# Side-chain substitutions in a minibinder against methenyl tetrahydrofolate cyclohydrolase

The target was methenyl tetrahydrofolate cyclohydrolase from Eubacteriales, an enzyme of folate-dependent one-carbon metabolism. The site was a helical surface where hydrophobic side chains lay among charged and small polar ones.

Target sequence: MTKDSSQLMDLSCRDFTELLASKAPVPGGGGASALVASLGAALCNMVGNLTVGKKKYANVEEEIKGLMERITRVQKDLEQLVQEDADSFAPLSAAYKMPTGTEEERAEKDRVMEECLKKASDAPMRIMRRICDIISMIGVFESKGSYIAVSDAGVAAAICSAALRGAALNVFINTKYMKDRDYAAKLNRDAEEMLDIYGPLGDHIYSDVHAKLMEGQEGSING

Starting minibinder, 90 residues: MLRVRLIDNKDGTITIRVTNDERVSEKTVPANSSPEEVSEVIRELLSEVGIKVESITHIEIGEYLFFVVFDRNEDTNEELAFAAVVPKPS

Folding the sequences together gives this model.
């Protein structure tokens, strides 16, 4: 019996994407965003592994090793968050099915729904935070890491910027239905601040890599 | 939520502002301050809002300076990274 089939990150890439594309309730966009971000972290470690041990980069080797340890932990956190995001669905789904035939039943459903929505927002918020951590570190890998892998740093920036926006939507879908509007407003503010700060940072990193790679390749507009 | 922002006042100065939920700390410095001076101000401001900074590094990306702050939450053993961006001095 394959009892570990309940762990999303134990699936092959093909099986994960087939499941994501199906009618199955999980994984969804939140888990997909976490997985995409974990690939960004892995690309940073690729840059690090291509930098460490090279004489040209000896002066940054200890800094890069430290960053690789940090980003490895972030990668593992994101992999676990794929499953945690999925696990929050079952209680929320069960709450939606609660009866509403009496005022007492409706009040209990409202109370349980509110608890489930607040809990379901924990993983998306943590996913966003970890993505922001990665984006910050991509800048250092792009600036100080081996030039041979600079395109991989650019790829990491592009996909993490997209994943950040994706994870934010999973916050907003939950906060939309919360009755506690002060709590929802705080979550929305925090998520929007992460988008406002780290989205442009990712874009700057990508644009810098793009410019480096396009240097010497631009033809005349009329040519 | 924790934010670090560098605001160009367009008068030869920049304001470095740190917000941690309701706590705000800020300081205005010359726009041509060295990255090392800016890093030290960021560290001071973060301490004033309760954040223990493990390290700060600065990097150049295109026409911008990034200040990347590394923090460790000892209560959760989580590692946090933050970035602040400012145009390079002319």
């Amino acid at each position: 019996m394959t009892k570990d089939s309940s762990q999303l990150m134990d699936l092959s890439c093909r099986d994960f994407t087939e499941l994501l594309a199906s009618k199955a309730p999980v994984p969804g966009g939140g888990g997909a965003s976490a997985l995409v971000a974990s690939l960004g972290a892995a690309l940073c470690n690729m840059v690090g592994n291509l930098t460490v041990g090279k004489k040209k980069y000896a002066n940054v080797e200890e800094e890069i090793k430290g960053l690789m340890e940090r980003i490895t932990r972030v990668q593992k956190d994101l992999e676990q968050l794929v499953q945690e995001d999925a696990d929050s669905f079952a209680p929320l789904s069960a709450a939606y099915k609660m009866p509403t035939g009496t005022e007492e039943e409706r009040a209990e459903k409202d109370r349980v729904m509110e608890e489930c929505l607040k809990k379901a927002s924990d993983a998306p918020m943590r996913i966003m935070r970890r993505i922001c951590d990665i984006i910050s570190m991509i800048g250092v890998f792009e600036s100080k890491g081996s030039y041979i892998a600079v395109s991989d740093a650019g790829v990491a920036a592009a996909i993490c910027s997209a994943a950040l926006r994706g994870a934010a939507l999973n916050v907003f879908i939950n906060t939309k239905y919360m009755k506690d509007r002060d709590y929802a407003a705080k979550l929305n503010r925090d998520a929007e601040e992460m988008l406002d700060i780290y989205g442009p940072l990712g874009d700057h990193i990508y644009s810098d890599v793009h410019a480096k790679l396009m240097e010497g390749q631009e033809g005349s507009i009329n040519g | 939520m924790l934010r670090v922002r560098l605001i160009d006042n367009k008068d030869g100065t920049i304001t470095i502002r740190v917000t941690n939920d309701e706590r705000v700390s800020e300081k205005t410095v010359p726009a041509n301050s060295s990255p090392e001076e800016v890093s030290e101000v960021i560290r001071e401001l973060l301490s004033e809002v309760g954040i223990k900074v493990e390290s700060i590094t600065h990097i150049e990306i295109g026409e911008y300076l990034f200040f990347v702050v590394f923090d460790r939450n000892e209560d959760t053993n989580e590692e946090l990274a933050f970035a602040a961006v400012v145009p390079k001095p002319s």

The binder met this surface mainly through strands 4, 5 and 6, reaching from the target's Leu67 and Arg70, across Ser136 and Val140, to Leu201 and His204. All structures and outcomes here came from computational prediction, with nothing measured in an assay. Each variant was made from, and compared with, the best design so far, called the working design.

1. I61H, in strand 4, lowered predicted affinity. The binder's Ile61 had rested against the target's Gly139, Ile205 and Asp208. The variant could not be placed reliably, so its contacts were unknown, but a polar ring may have suited this spot less than a branched hydrocarbon.

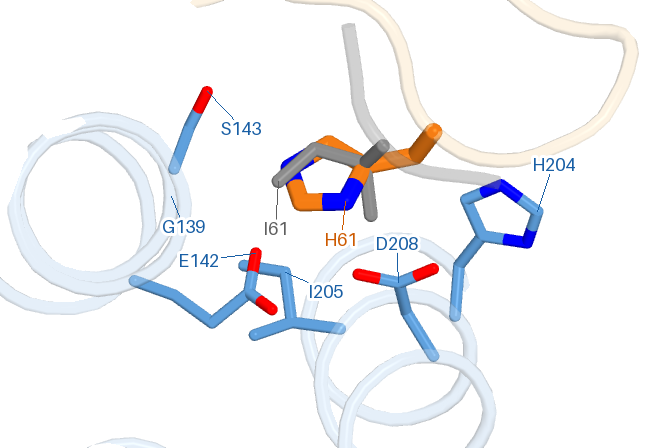
I61H beside target Gly139, Ile205 and Asp208, with the old side chain gray, the new one orange and target residues blue. Dashes in these pictures mark polar contacts in a single prediction; the discussion ignores those that don't recur across predictions.

2. With F70E, in strand 5, predicted affinity fell sharply. The binder's Phe70 had lain against the target's Leu67, Arg70 and Met137, and the variant had no dependable bound arrangement. Although glutamate can pair with arginine, putting a charge beside leucine and methionine probably cost more than any such pairing could repay.

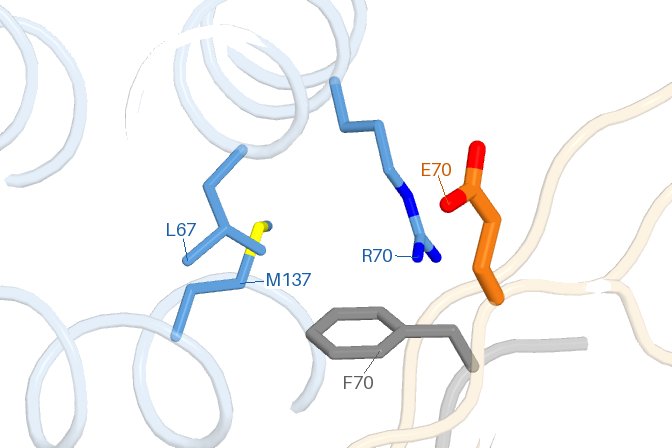
F70E with target Leu67, Arg70 and Met137.

3. F70Q was expected to give a much weaker binder. Its placement was also uncertain. Glutamine resembles glutamate but is neutral, so charge alone could not explain both results. The likelier common cause was loss of the large hydrophobic ring that had covered the target's Leu67 and Met137.

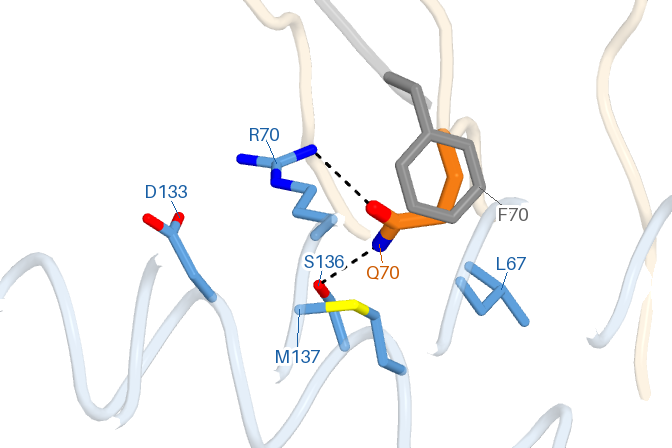
F70Q near target Leu67, Arg70, Asp133 and Met137.

4. A81K, in strand 6, was predicted to weaken binding greatly. The binder's Ala81 had sat against the target's Asp133 and made backbone hydrogen bonds to Arg129 and Asp133. No trustworthy pose emerged for the variant. A strand lying so close to the target probably left little room for lysine, despite the nearby negative charge.

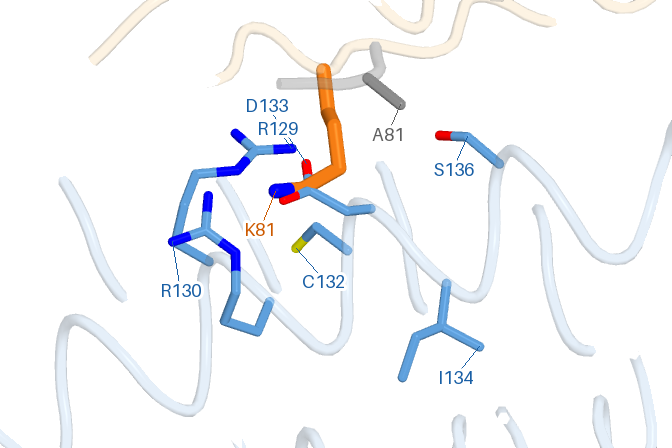
A81K laid onto the working design's pose, near target Arg129, Asp133 and Ser136.

5. R3K, in strand 1, left predicted affinity about the same. Lysine still touched the target's Glu193 and Ile197 but lacked arginine's salt bridge to Glu193, suggesting that this bridge contributed little. The working design kept Arg3.

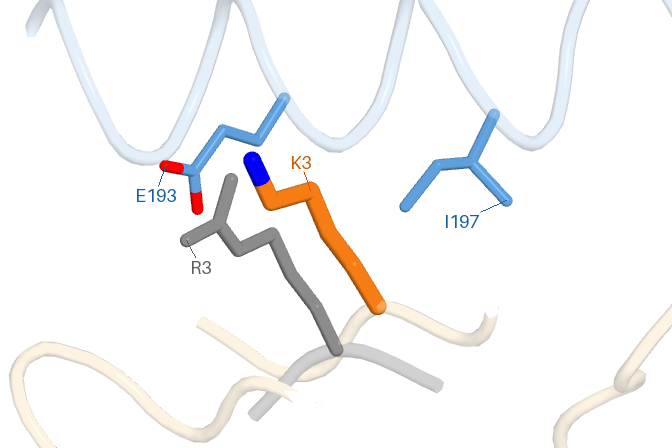
R3K with target Glu193 and Ile197.

6. Together, I59H in strand 4 and Y64A in strand 5 were expected to hurt binding. The binder's Ile59 had covered the target's Gly139, Val140 and Ser143, whereas histidine met Val140 and Lys144. Alanine at position 64 still touched target His204. Nearby, binder Ile61 traded target Ile205 for His204, and binder Thr57 lost its hydrogen bond to target Lys144. Either substitution, or both, could have been responsible.

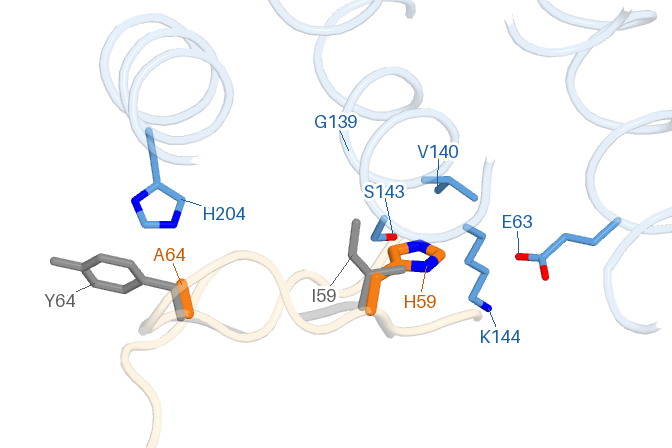
I59H and Y64A near target Val140, Ser143, Lys144 and His204.

7. Combining A81K with A83I, both in strand 6, sent predicted affinity far down. The binder's Ala83 had made a backbone hydrogen bond to the target's Tyr198, and the new contacts could not be established. Since A81K alone had caused a large drop, this variant said little about isoleucine at position 83.

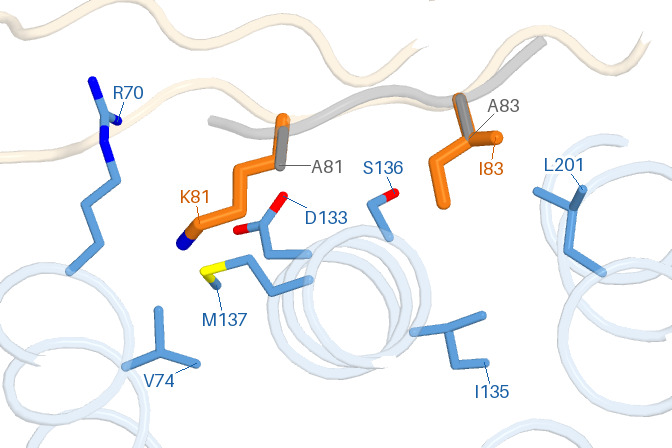
A81K and A83I laid onto the working design's pose, near target Asp133, Ser136, Met137 and Leu201.

8. I61N was predicted to weaken binding. Asparagine stayed against the target's Asp208 but gave up Gly139 and Ile205. Taken with I61H, this suggested that the position needed a nonpolar surface more than it needed hydrogen-bonding groups.

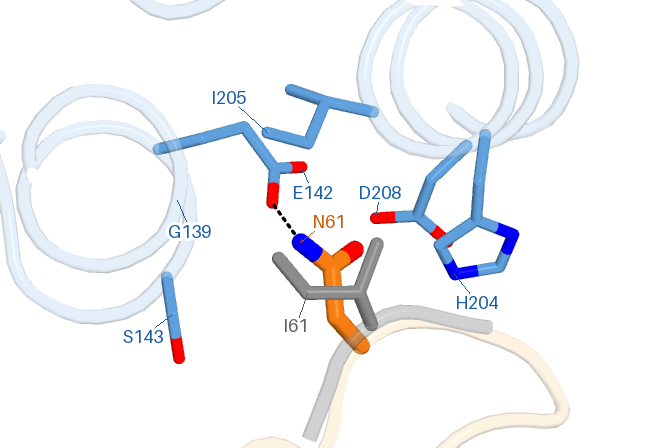
I61N beside target Gly139, Ile205 and Asp208.

9. Predicted affinity fell with A81L. Leucine still touched the target's Asp133, but the backbone hydrogen bonds at position 81 disappeared. So did the backbone hydrogen bond from binder Glu79 to target Arg130 and the salt bridge from binder Glu54 to target Arg70. As with lysine, extra bulk probably kept the strand from settling closely.

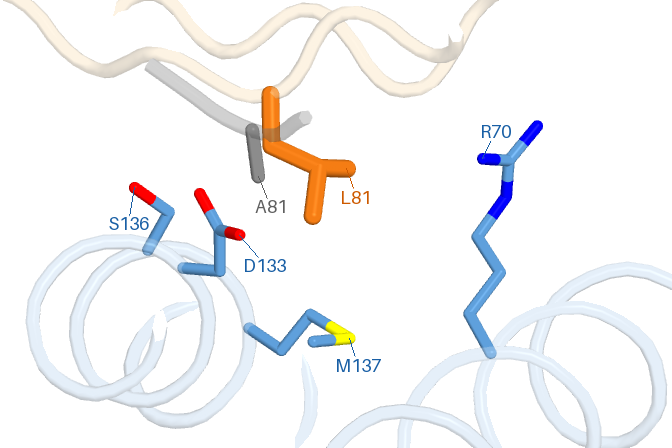
A81L with target Arg70, Asp133, Ser136 and Met137.

10. With V85F, in strand 6, predicted affinity rose. Valine had touched only the target's Leu201, while phenylalanine reached His204 as well. The larger ring plausibly buried surface that valine had left exposed. This variant became the working design.

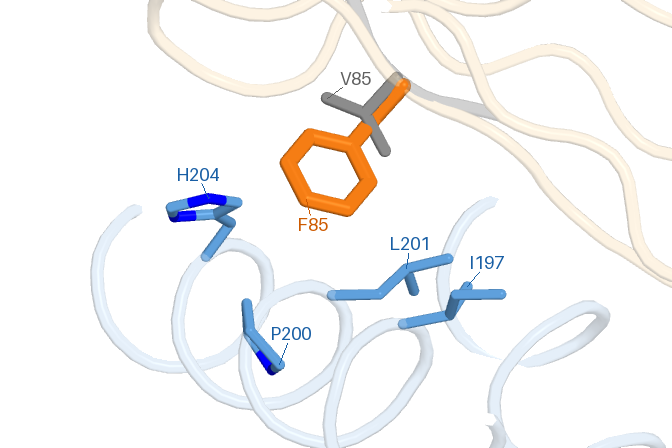
V85F near target Ile197, Leu201 and His204.

11. Y64S was expected to make a weaker binder. Serine kept contact with the target's His204 and even added a hydrogen bond to it, as did the backbone of binder Ile61. However, binder Phe85 no longer reached that histidine. The new polar contacts apparently did not make up for the loss of aromatic packing around it.

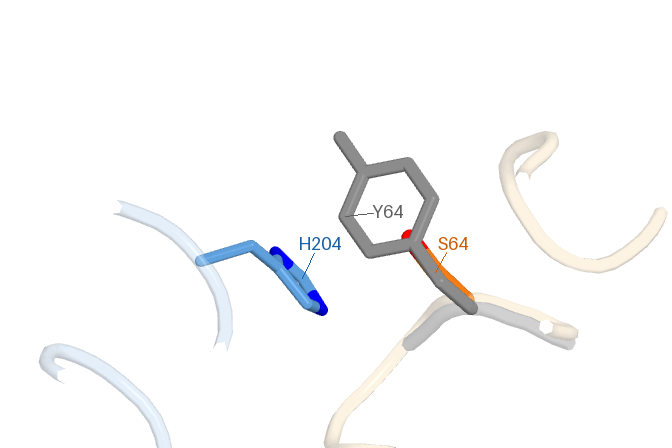
Y64S beside target His204.

12. F82L, in strand 6, was predicted to strengthen binding greatly. Phenylalanine had only grazed the target's Ser136 and Tyr198, and leucine brushed those and Arg129 just as lightly, so direct contacts did not explain the gain. Elsewhere, binder Glu79 gained packing against target Arg73 and Val74, and binder Asp21 paired with target Lys186. Leucine may have acted indirectly, by changing how the strand sat. It joined V85F in the working design.

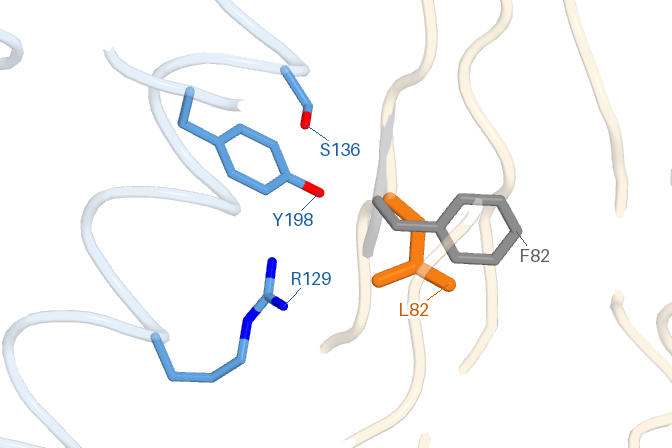
F82L with target Arg129, Ser136 and Tyr198.

13. G62A, in the loop between strands 4 and 5, made no appreciable difference to predicted affinity. Alanine preserved the backbone hydrogen bond to the target's Asp208 and added packing there. Farther away, target Arg70 gained a backbone hydrogen bond with binder Leu80 but lost its salt bridge with binder Glu79. These shifts may have cancelled out, and glycine was retained.

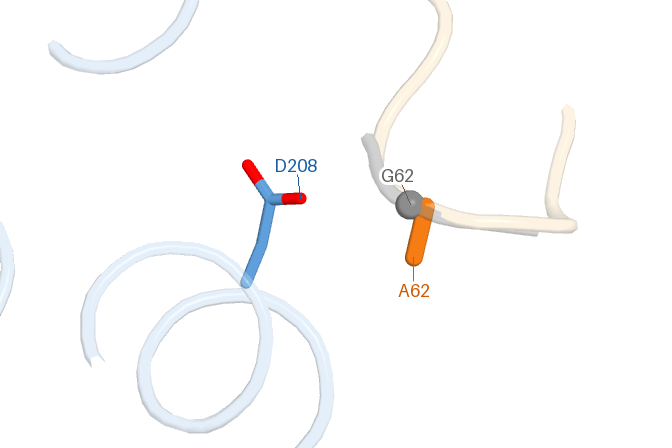
G62A beside target Asp208.

14. F66V and D71A, both in strand 5, were together expected to help binding. The binder's Phe66 had contacted the target's Leu201, His204 and Ile205, and valine kept only Leu201. Yet binder Ile61 now reached target His204, and binder Phe85 reached target Ile197, perhaps because they had more room. Position 71 hardly met target Arg70 before or after. Binder Arg72 no longer lay near the like-charged target Arg73, although binder Glu79 lost its bridge to target Arg70. Neither substitution was tested alone, and both entered the working design.

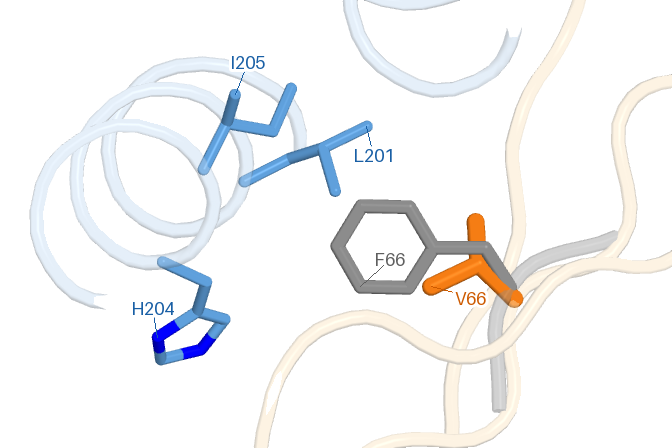
F66V with target Leu201, His204 and Ile205.

15. L80A with L82F, both in strand 6, lowered predicted affinity. The binder's Leu80 had leaned on the target's Arg129, whereas alanine only skimmed Arg70 and Asp133. Binder Glu78 lost its salt bridge to target Arg130, while binder Glu79 regained one to target Arg70. Undoing F82L probably contributed, so the cost of shortening Leu80 remained unclear.

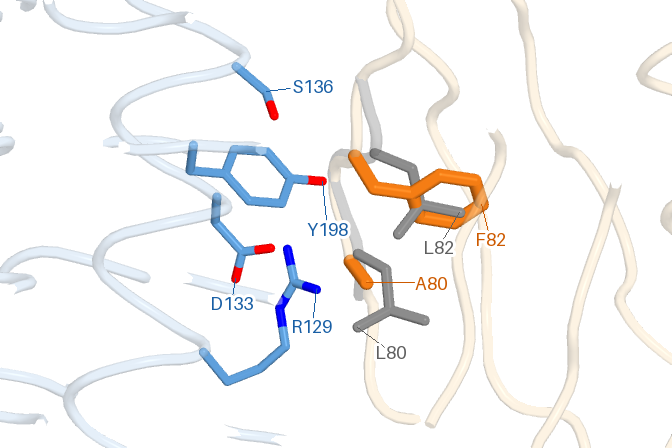
L80A and L82F near target Arg129, Asp133, Ser136 and Tyr198.

16. After M1I, at the binder's amino terminus, predicted affinity was essentially unchanged. Isoleucine reproduced methionine's packing against the target's Asp190 and Met194 and its backbone hydrogen bond to Asp190. Binder Asp21 came near the like-charged Asp190, with no evident net cost. Either hydrophobic residue seemed adequate, and methionine stayed.

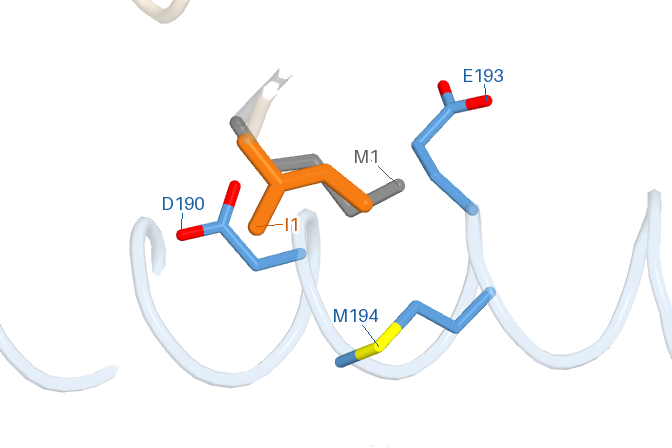
M1I with target Asp190, Glu193 and Met194.

The best design overall was variant 14, which carried F66V, D71A, F82L and V85F. It was expected to be a far stronger binder than the start, and its interface was modelled with confidence.

Final sequence: MLRVRLIDNKDGTITIRVTNDERVSEKTVPANSSPEEVSEVIRELLSEVGIKVESITHIEIGEYLVFVVFARNEDTNEELALAAFVPKPS

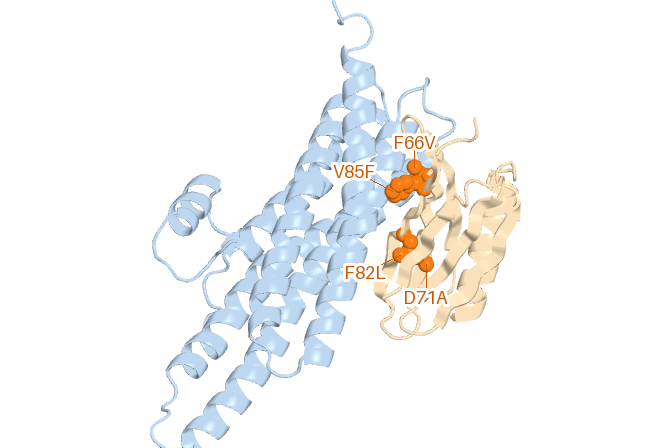
The whole final complex, with the target pale blue, the binder pale orange and side chains that differ from the start as orange spheres.

For this target, the predictions favored a closely seated set of strands with hydrophobic side chains of well-matched size. The binder's Phe70 covered target Leu67 and Met137, and its Ile61 lay against target Gly139 and Ile205, with binder Ile59 packing alongside. Aromatic rings at binder positions 64 and 85 were preferred around target His204. Position 81 did best as alanine, probably because a small side chain allowed backbone hydrogen bonding. Leucine was strongly preferred to phenylalanine at position 82 despite little direct contact, and Val66 and Ala71 were favored as a pair. Positions 1, 3 and 62 tolerated conservative changes. The predictions argued against polar replacements at 61 and 70, bulk at 81, and trading the ring at 64 for a small side chain.